An arginine stands in the middle of this site on a DUF736 family protein, on a strand with isoleucines to one side and a loop rich in serine and glutamate nearby. The binder is an antibody Fv. All structures and outcomes here are computed predictions, and none has been checked by experiment.

Target sequence: MATTIATLTQKTDGILEGVFATIRVNAPIAIIPNASKSSEEAPDYRVIHRKTGFEIGAGWNRIARQTGEEYLSVKLEAPEIGVIFGNLAPAPGGDPSKKVILWNNPD

Starting binder: VH: QVQLVQSGAEVKKPGASVKVSCKASGYTFTKHTMHWVRQAPGQGLEWMGWINPDSGDTNFAQIFQGRVTLTRDTSISTAYMDLNRLKSDDTAVYYCARASSESRFRFGKGLDVWGAGTTVTVSS VL: DIQMTQSPSSLSASVGDRVTITCQASQDLYQFLNWYQQQPGKAPKLLIYDASNLHTGVPSRFSGSGSGTDFTFTISSLQPEDIGTYYCQQHIYPGTFGGGTKLEIK

Here is the predicted structure of the unmutated complex.
């Protein structure tokens, strides 16, 4: 079972809002499409702390090499949390607007 | 010296097309999205669209869909804006403007460098 | 579409005055709002990005604040060269500008 580090709801404008939660941190976040990409290597999404506007991460559209399936990779980085990687996934329960971030645990 | 140099003024009749060029210098052209913004006489700024000069991807304001084409030639660091089926209310100054890439995660930010503008006059 | 309402549409103030301009959005912009100055006969220039960050080379008398739907731009002590029109711009999608605020010196 993968560890959930965020629970999110996708709004009608495509923005994901929710809560990033670990043992030490409980923070309201948003994942926002990066409409003004400066290059191909630029992130496809920005991740912010909703109460302060502080940039805490970024996201990239990826294609899984083994399956060819699209997924959203997320990097979170802030003084309080260090560097955390995760992937966006559907939440349990079948509601297509509900998403989670699953912790990509380094070995 | 970061600089955007635009082509000269144009006078057109209704129904014609116009192509405005914007030559970039002093920075890596493909690392900054290029925006186009127009301003009719006595009016405010109207965002038209952007082009990612690396990928060629574009995005347009709804009111310009089907009339505007944004292109670029990376070999000469030049962006182009084509507007067709011109009407008299397309009379405006047309600006190109570069998006800043200064961000902790390299997000696009504000439009930090602007061309001097190209006046396009559409009259019968 | 995101609607941007900028207030006032024009104002007249004296050198040394504190000037405040507001921008309201029809939906949550978080911090993604910029401020530009356009002096007469010139291209616009960036003053403030992402609500409160001063662009390089911009004098410290200019400041911005706010988040969500309500944003404020302030000139702490108006100078003669500050004449012009000021625009807010959201940059979530697409890059919509406010209607502008024309600032004149008495």
């Amino acid at each position: 079972m993968a560890t959930t580090i965020a629970t999110l709801t996708q709004k009608t404008d495509g923005i994901l809002e929710g809560v990033f939660a670990t043992i030490r941190v409980n923070a309201p976040i948003a994942i926002i499409p990066n409409a003004s990409k400066s290059s191909e290597e630029a992130p496809d999404y920005r991740v912010i702390h909703r109460k302060t506007g502080f940039e805490i991460g970024a996201g990239w559209n990826r294609i899984a090499r083994q399956t060819g399936e699209e997924y959203l990779s997320v990097k979170l980085e802030a003084p309080e949390i260090g560097v955390i990687f995760g992937n966006l996934a559907p939440a349990p329960g079948g509601d297509p607007s509900k998403k989670v971030i699953l912790w990509n645990n380094p070995d | 010296q970061v600089q955007l140099v635009q082509s000269g003024a144009e006078v057109k009749k209704p129904g014609a097309s116009v192509k405005v060029s914007c030559k970039a210098s002093g920075y890596t052209f493909t690392k900054h999205t290029m925006h186009w913004v127009r301003q009719a006489p006595g009016q405010g700024l109207e965002w038209m669209g952007w082009i990612n000069p690396d990928s060629g991807d574009t995005n347009f304001a709804q009111i310009f869909q089907g009339r505007v084409t944004l292109t670029r030639d990376t070999s000469i660091s030049t962006a182009y804006m084509d507007l067709n089926r011109l009407k008299s209310d397309d009379t405006a100054v047309y600006y190109c403007a570069r998006a800043s890439s200064e961000s902790r995660f390299r997000f696009g930010k504000g439009l930090d460098v602007w061309g001097a503008g190209t006046t396009v006059t559409v009259s019968s | 579409d995101i609607q941007m309402t900028q207030s006032p549409s024009s104002l007249s103030a004296s050198v040394g005055d504190r000037v405040t301009i507001t921008c309201q959005a029809s939906q949550d912009l978080y911090q993604f709002l910029n401020w530009y100055q356009q002096q007469p006969g010139k291209a616009p220039k960036l003053l403030i990005y992402d609500a409160s960050n001063l662009h390089t080379g911009v004098p410290s008398r200019f400041s911005g604040s706010g988040s969500g739907t309500d944003f404020t731009f302030t000139i702490s002590s108006l100078q003669p060269e500050d004449i012009g029109t000021y625009y807010c711009q959201q940059h979530i999608y697409p890059g919509t500008f406010g209607g502008g605020t024309k600032l004149e010196i008495k």

Numbering is sequential along each chain. Binder residues are marked VH or VL, and unmarked residues belong to the target. Each mutant is made from, and compared with, the incumbent, meaning the best design so far.

## VH position 103

What does VH S103G do in CDR-H3? The mutant ranks far better and becomes the incumbent. The serine hydrogen-bonds to E55, whereas glycine keeps no steady contact. Elsewhere, the backbone of VH K31 gains a hydrogen bond to S38, and VH K109 comes near the like-charged R46. These contacts hardly explain so large a gain, but glycine may let the loop adopt a more comfortable shape.

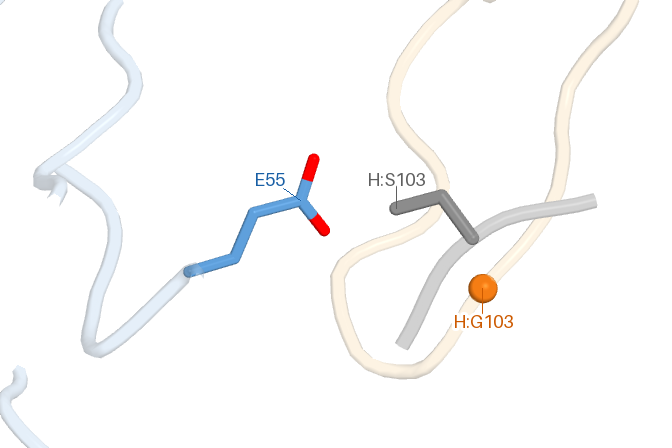
VH S103G is shown near E55, with the old side chain gray, the new one orange and target residues blue. Dashes in these pictures mark polar contacts in a single prediction; some don't hold up in repeat predictions, and the text doesn't count them.

## VL position 32

How does VL F32P fare in CDR-L1? Predicted binding is much weaker. Phenylalanine lies against I32, R46 and I48, while proline reaches only I32, and several peripheral hydrogen bonds rearrange. The aromatic ring probably matters as a cover for the isoleucines and the arginine's long side chain, though proline may also distort the loop.

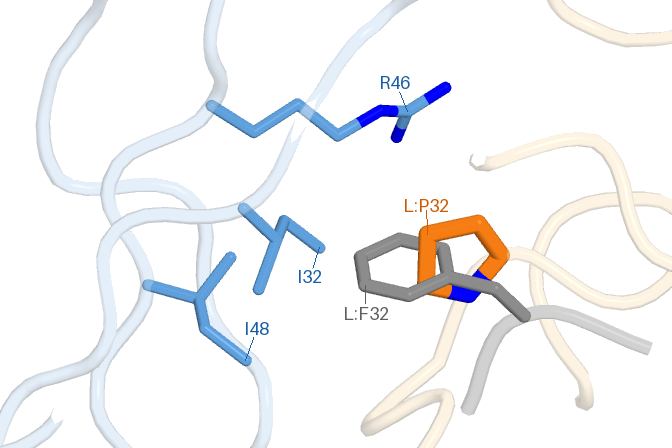
VL F32P is shown with I32, R46 and I48.

## VH 107 and VL 30

What follows from VH F107D + VL Y30N? The mutant ranks far worse. In the incumbent, VH F107 of CDR-H3 nestles among N34, P43, Y45, R46, E55 and A58. VL Y30 of CDR-L1 covers I15, A30, I32, I48 and R50 and hydrogen-bonds to E17. With both rings replaced by small polar groups, no reliable binding arrangement emerges. Lost packing is a likely cause, but the two mutations cannot be judged separately here.

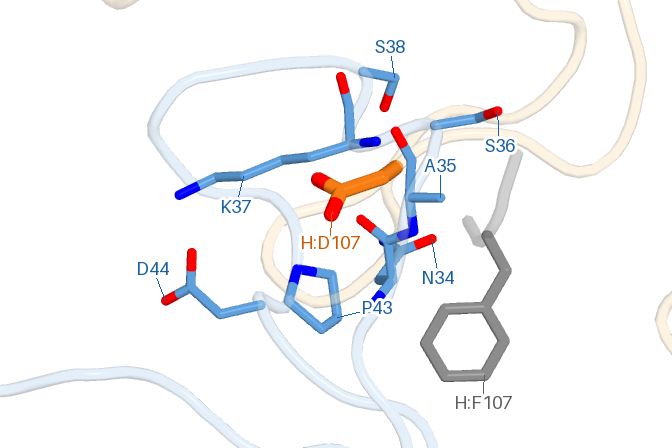
VH F107D, overlaid on the earlier design's pose, is shown with N34 through S38, P43 and D44.

## Arginine at VL 30

What happens with VL Y30R? This is a much poorer predicted binder, and it cannot be placed on the target with confidence. Arginine could in principle pair with E17. However, the tyrosine also covers a largely nonpolar patch bordered by R50, where a flexible positive side chain is probably a poor substitute.

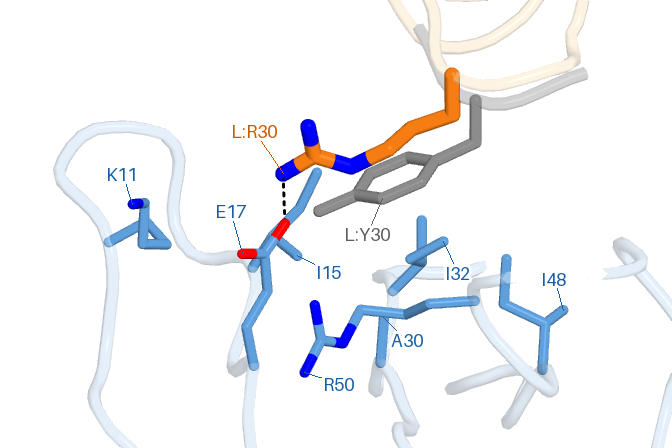
VL Y30R is shown with I15, E17, A30, I32, I48 and R50.

## VH position 105

Where does VH F105G leave the design? It ranks far worse, with no dependable pose. This CDR-H3 phenylalanine rests on the strand formed by I56, G57 and A58. Small target residues leave a shallow surface that suits a flat ring, and glycine presumably gives up that packing while loosening the loop.

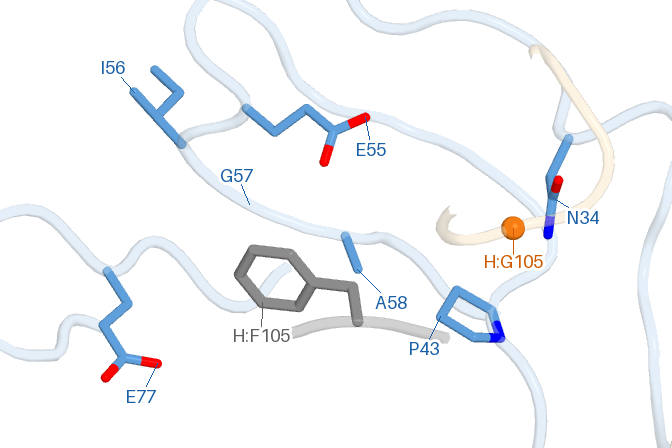
VH F105G, overlaid on the earlier design's pose, is shown with E55, I56, G57, A58 and E77.

## Threonine at VL 30

What is the effect of VL Y30T? Predicted binding is far weaker, and the position of the Fv is uncertain. Threonine keeps a hydroxyl, but it is probably too short to span the isoleucines and reach E17 as tyrosine does.

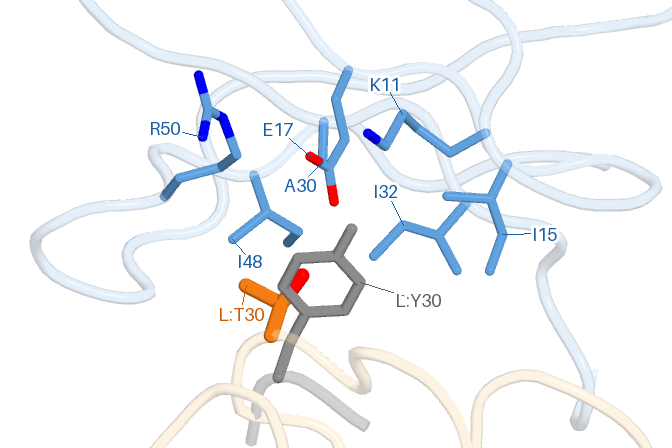
VL Y30T is shown with I15, E17, A30, I32, I48 and R50.

## VH position 57

How does the charge reversal VH D57K in CDR-H2 compare? The modelled interface improves, and this mutant takes over as the incumbent. Neither side chain touches the target steadily, although VH K109 is no longer close to R46. Direct contacts offer little explanation. A positive charge may simply suit the loop bearing E40 and E41 better from a distance.

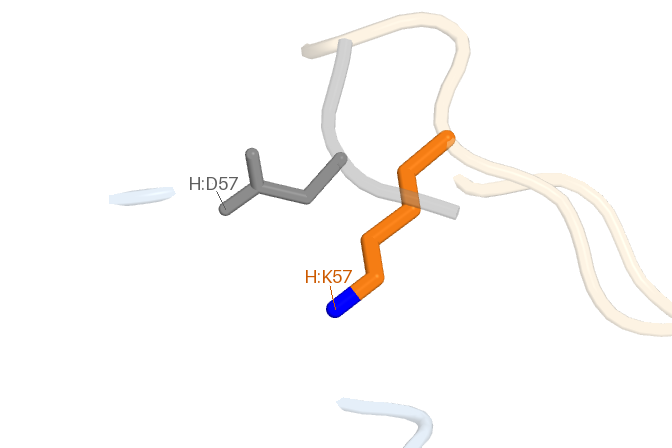
VH D57K is shown with no target residue near enough to draw.

## VH 103 and VL 30

What comes of VH G103N + VL Y30F? The pair ranks far worse and yields no trustworthy pose. The glycine only grazes E55, so asparagine adds bulk to a spot that may need flexibility. Phenylalanine removes the hydroxyl that bonds to E17. This mutant alone cannot show which change costs more.

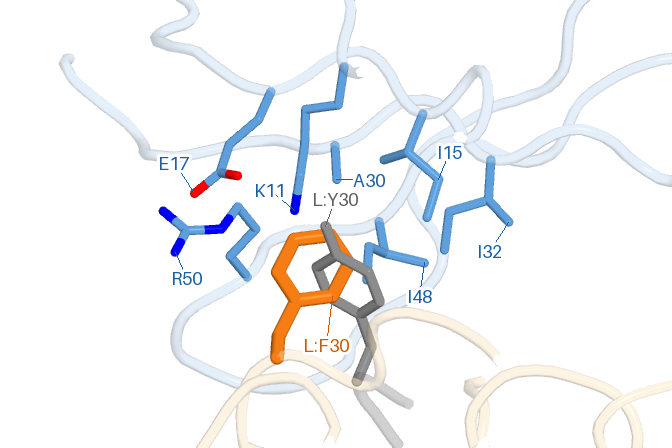
VL Y30F, one of the paired mutations, is shown with I15, E17, A30, I32, I48 and R50.

## VH 101 and 109

What does VH S101Y + VH K109S do to CDR-H3? The modelled interface deteriorates. Where serine just brushes S38, tyrosine packs against it and hydrogen-bonds to the backbone of S36. At the other position, serine loses the lysine's salt bridge to E55 and makes no steady contact. The lost charge pair may outweigh the new contacts, but neither mutation is tested alone.

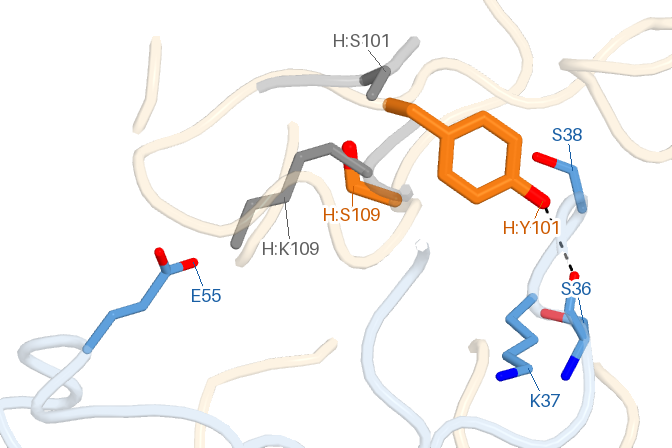
VH S101Y + VH K109S is shown with S36, K37, S38 and E55.

## Phenylalanine at VL 30

How does VL Y30F fare by itself? It ranks worse. The ring still covers I15, A30, I32, I48 and R50, but the hydrogen bond to E17 is gone. Since arginine and threonine do far worse, the ring seems to secure the pose while the hydroxyl adds to the fit. The greater loss with VH G103N + VL Y30F also suggests that the asparagine does harm of its own.

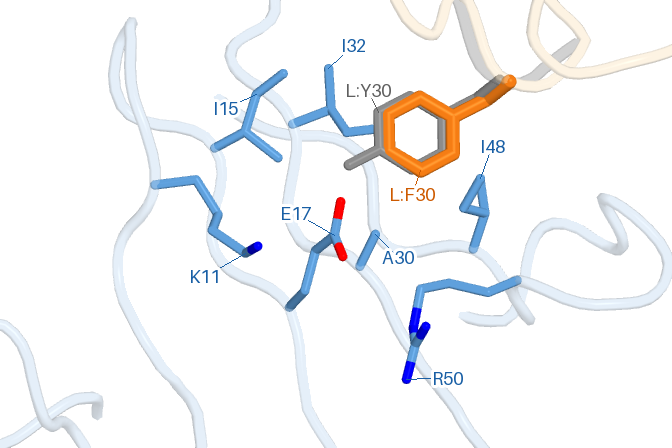
VL Y30F is shown with I15, E17, A30, I32, I48 and R50.

## VH 32 and 104

What results from VH H32F + VH R104Y? Predicted binding is much weaker. In CDR-H1, histidine and phenylalanine alike make only glancing contact with S38. In CDR-H3, the arginine hydrogen-bonds to the backbones of E55 and E77 and forms a salt bridge with E77. Tyrosine packs against E77 and hydrogen-bonds to it, but lacks the charge and the backbone bonds. That loss is the more visible cause, though VH H32F may contribute.

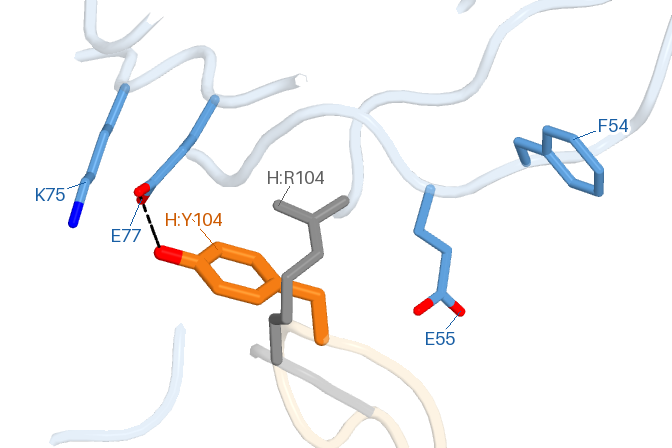
VH R104Y is shown with F54, E55, K75 and E77.

## VH 105 and VL 30

How does VH F105T + VL Y30F compare? It is a far poorer predicted binder and sits on the target differently. VH F105 spans E55 through A58, whereas threonine merely skims T52. VL F30 touches E17, A30, I48 and R50, without the hydrogen bond or the packing on I15 and I32. VL Y30F alone costs less, which points again to a need for the ring at VH 105.

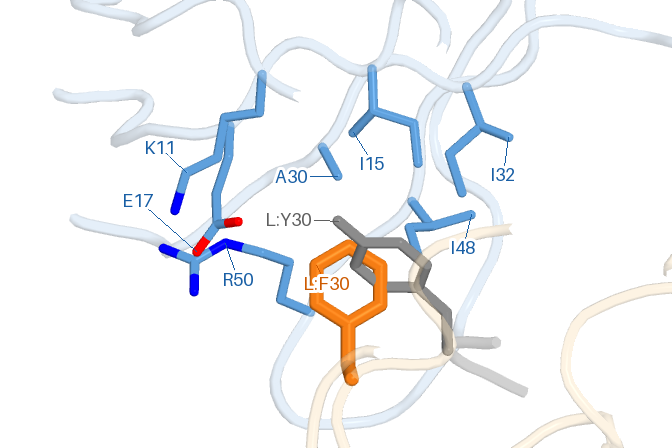
VL Y30F, from this paired mutant, is shown with I15, E17, A30, I32, I48 and R50.

## Lysine at VH 52

What does VH N52K change in CDR-H2? The ranking is about the same, so the incumbent stays. Asparagine hydrogen-bonds to the backbone of K37. Lysine instead forms a salt bridge with E40, but also lies against the like-charged K37, and VH W50 loses its packing on A35 and S36. The gains and losses appear to cancel.

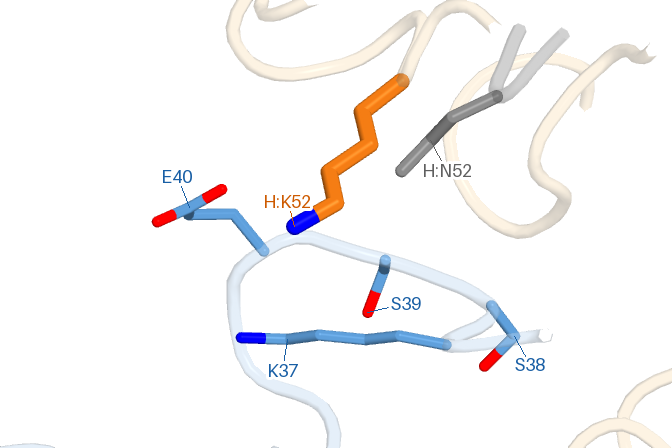
VH N52K is shown with K37, S38, S39 and E40.

## VH 33 and 108

What happens with VH T33S + VH G108F? Predicted binding is stronger, making this the new incumbent. In CDR-H1, the hydrogen bond from VH 33 shifts from the backbone of S36 to that of K37. In CDR-H3, where glycine has no steady contact, phenylalanine packs against S36 and its backbone bonds to N34.

Elsewhere, VH S101 bonds to S38, VH F105 reaches E77 and the backbone of VL H91 bonds to R46, while VH W50 leaves A35. The pair may seat the Fv more snugly against the serine-rich loop, but neither mutation can be credited alone.

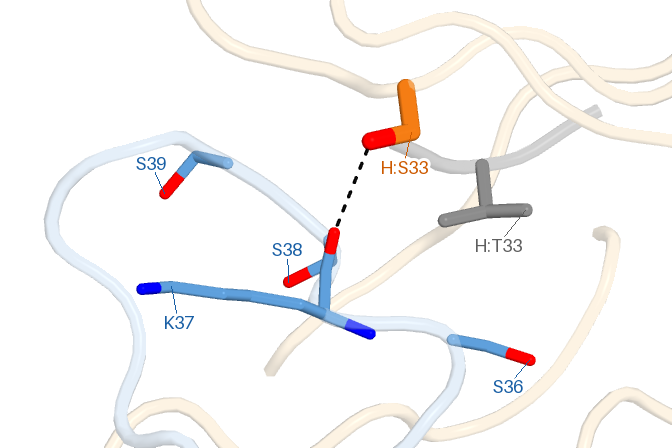
VH T33S is shown with S36, K37, S38 and S39.

## VL position 93

What is the effect of VL Y93P in CDR-L3? Predicted binding is essentially unchanged, and the mutation is not kept. Tyrosine hydrogen-bonds to T12 and the backbone of D13 and touches P33. Proline gives up those bonds but packs along P33, N34 and A35. This edge of the site seems to accept either kind of contact.

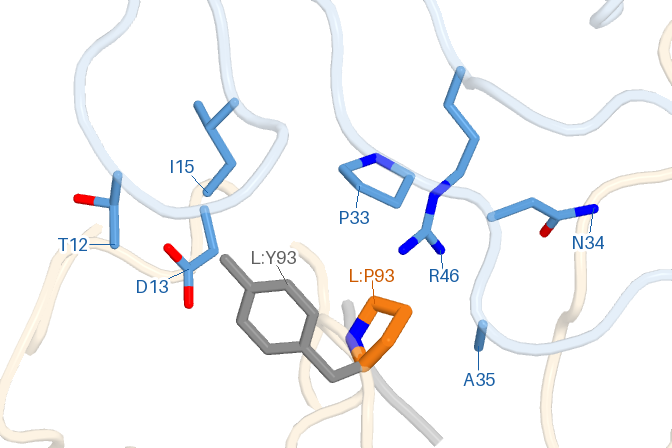
VL Y93P is shown with T12, D13, I15, P33, N34, A35 and R46.

## VH position 99

How does VH A99Y fare at the base of CDR-H3? It ranks far worse. Neither residue contacts the target steadily, but the neighbors shift. VH F108 gains packing on K37 and S38 and loses its backbone bond to N34, VH S101 releases S38, and VH F105 leaves E77. The bulky ring probably crowds the loop out of its preferred shape.

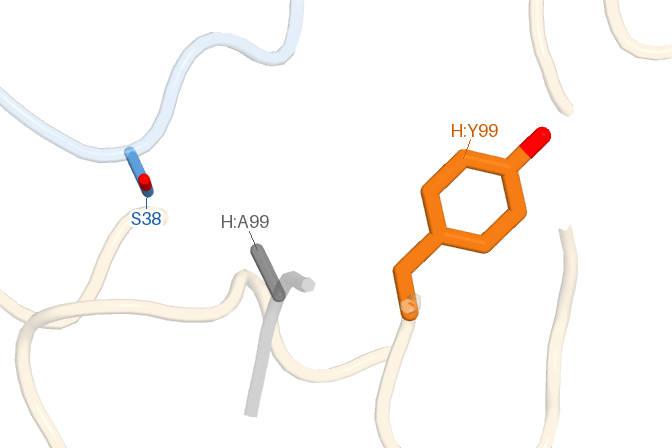
VH A99Y is shown with S38.

## Isoleucine at VH 52

What does VH N52I do? The modelled interface holds about level, and the incumbent stays. The asparagine, which in this incumbent hydrogen-bonds to E40, gives way to an isoleucine lying against K37, S39 and E40. VH W50 trades its packing on S36 for a bond to the backbone of A35. Together with the lysine result, this suggests a tolerant position.

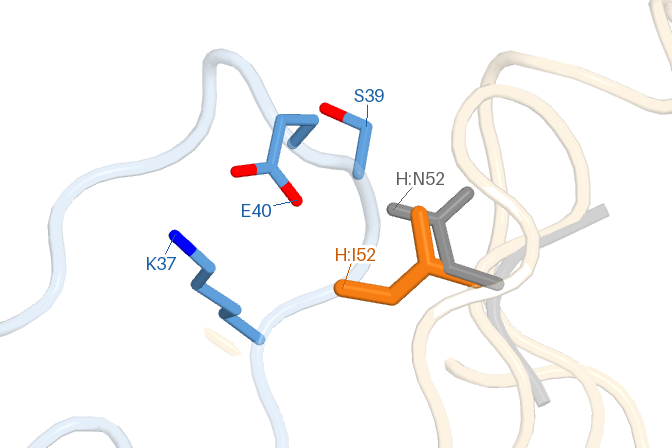
VH N52I is shown with K37, S39 and E40.

## What this target wants

The best design carries VH T33S + D57K + S103G + G108F, with VL unchanged. It ranks far better than the start, and its interface is predicted with confidence.

Final binder: VH: QVQLVQSGAEVKKPGASVKVSCKASGYTFTKHSMHWVRQAPGQGLEWMGWINPDSGKTNFAQIFQGRVTLTRDTSISTAYMDLNRLKSDDTAVYYCARASSEGRFRFFKGLDVWGAGTTVTVSS VL: DIQMTQSPSSLSASVGDRVTITCQASQDLYQFLNWYQQQPGKAPKLLIYDASNLHTGVPSRFSGSGSGTDFTFTISSLQPEDIGTYYCQQHIYPGTFGGGTKLEIK

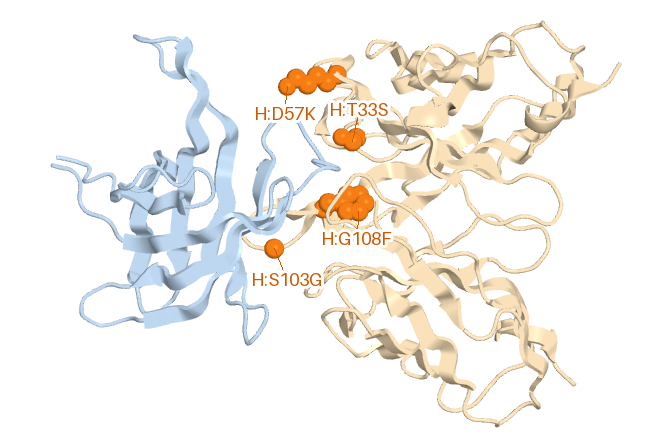
The whole final complex is shown with the target pale blue, the binder pale orange and the side chains that differ from the start as orange spheres.

The predictions favor aromatic rings at the core of the interface. VL Y30 covers the patch around I15, I32 and I48 and offers its hydroxyl to E17, VL F32 lies over I32, R46 and I48, and VH F105 rests on I56 through A58. VH F107, beside P43 and R46, appears to belong with them, although it is changed only in a pair.

Around that core, the models favor positive side chains at VH 104 and VH 109, facing E77 and E55, again on evidence from paired mutants. They also prefer glycine at VH 103, lysine over aspartate at VH 57, and VH S33 together with VH F108 along the serine-rich loop. VH 52 and VL 93 tolerate the substitutions tried.

The changes predicted to be worth avoiding are replacing the core rings with small or charged residues, removing the hydroxyl of VL Y30, and adding bulk at VH 99 or, probably, VH 103.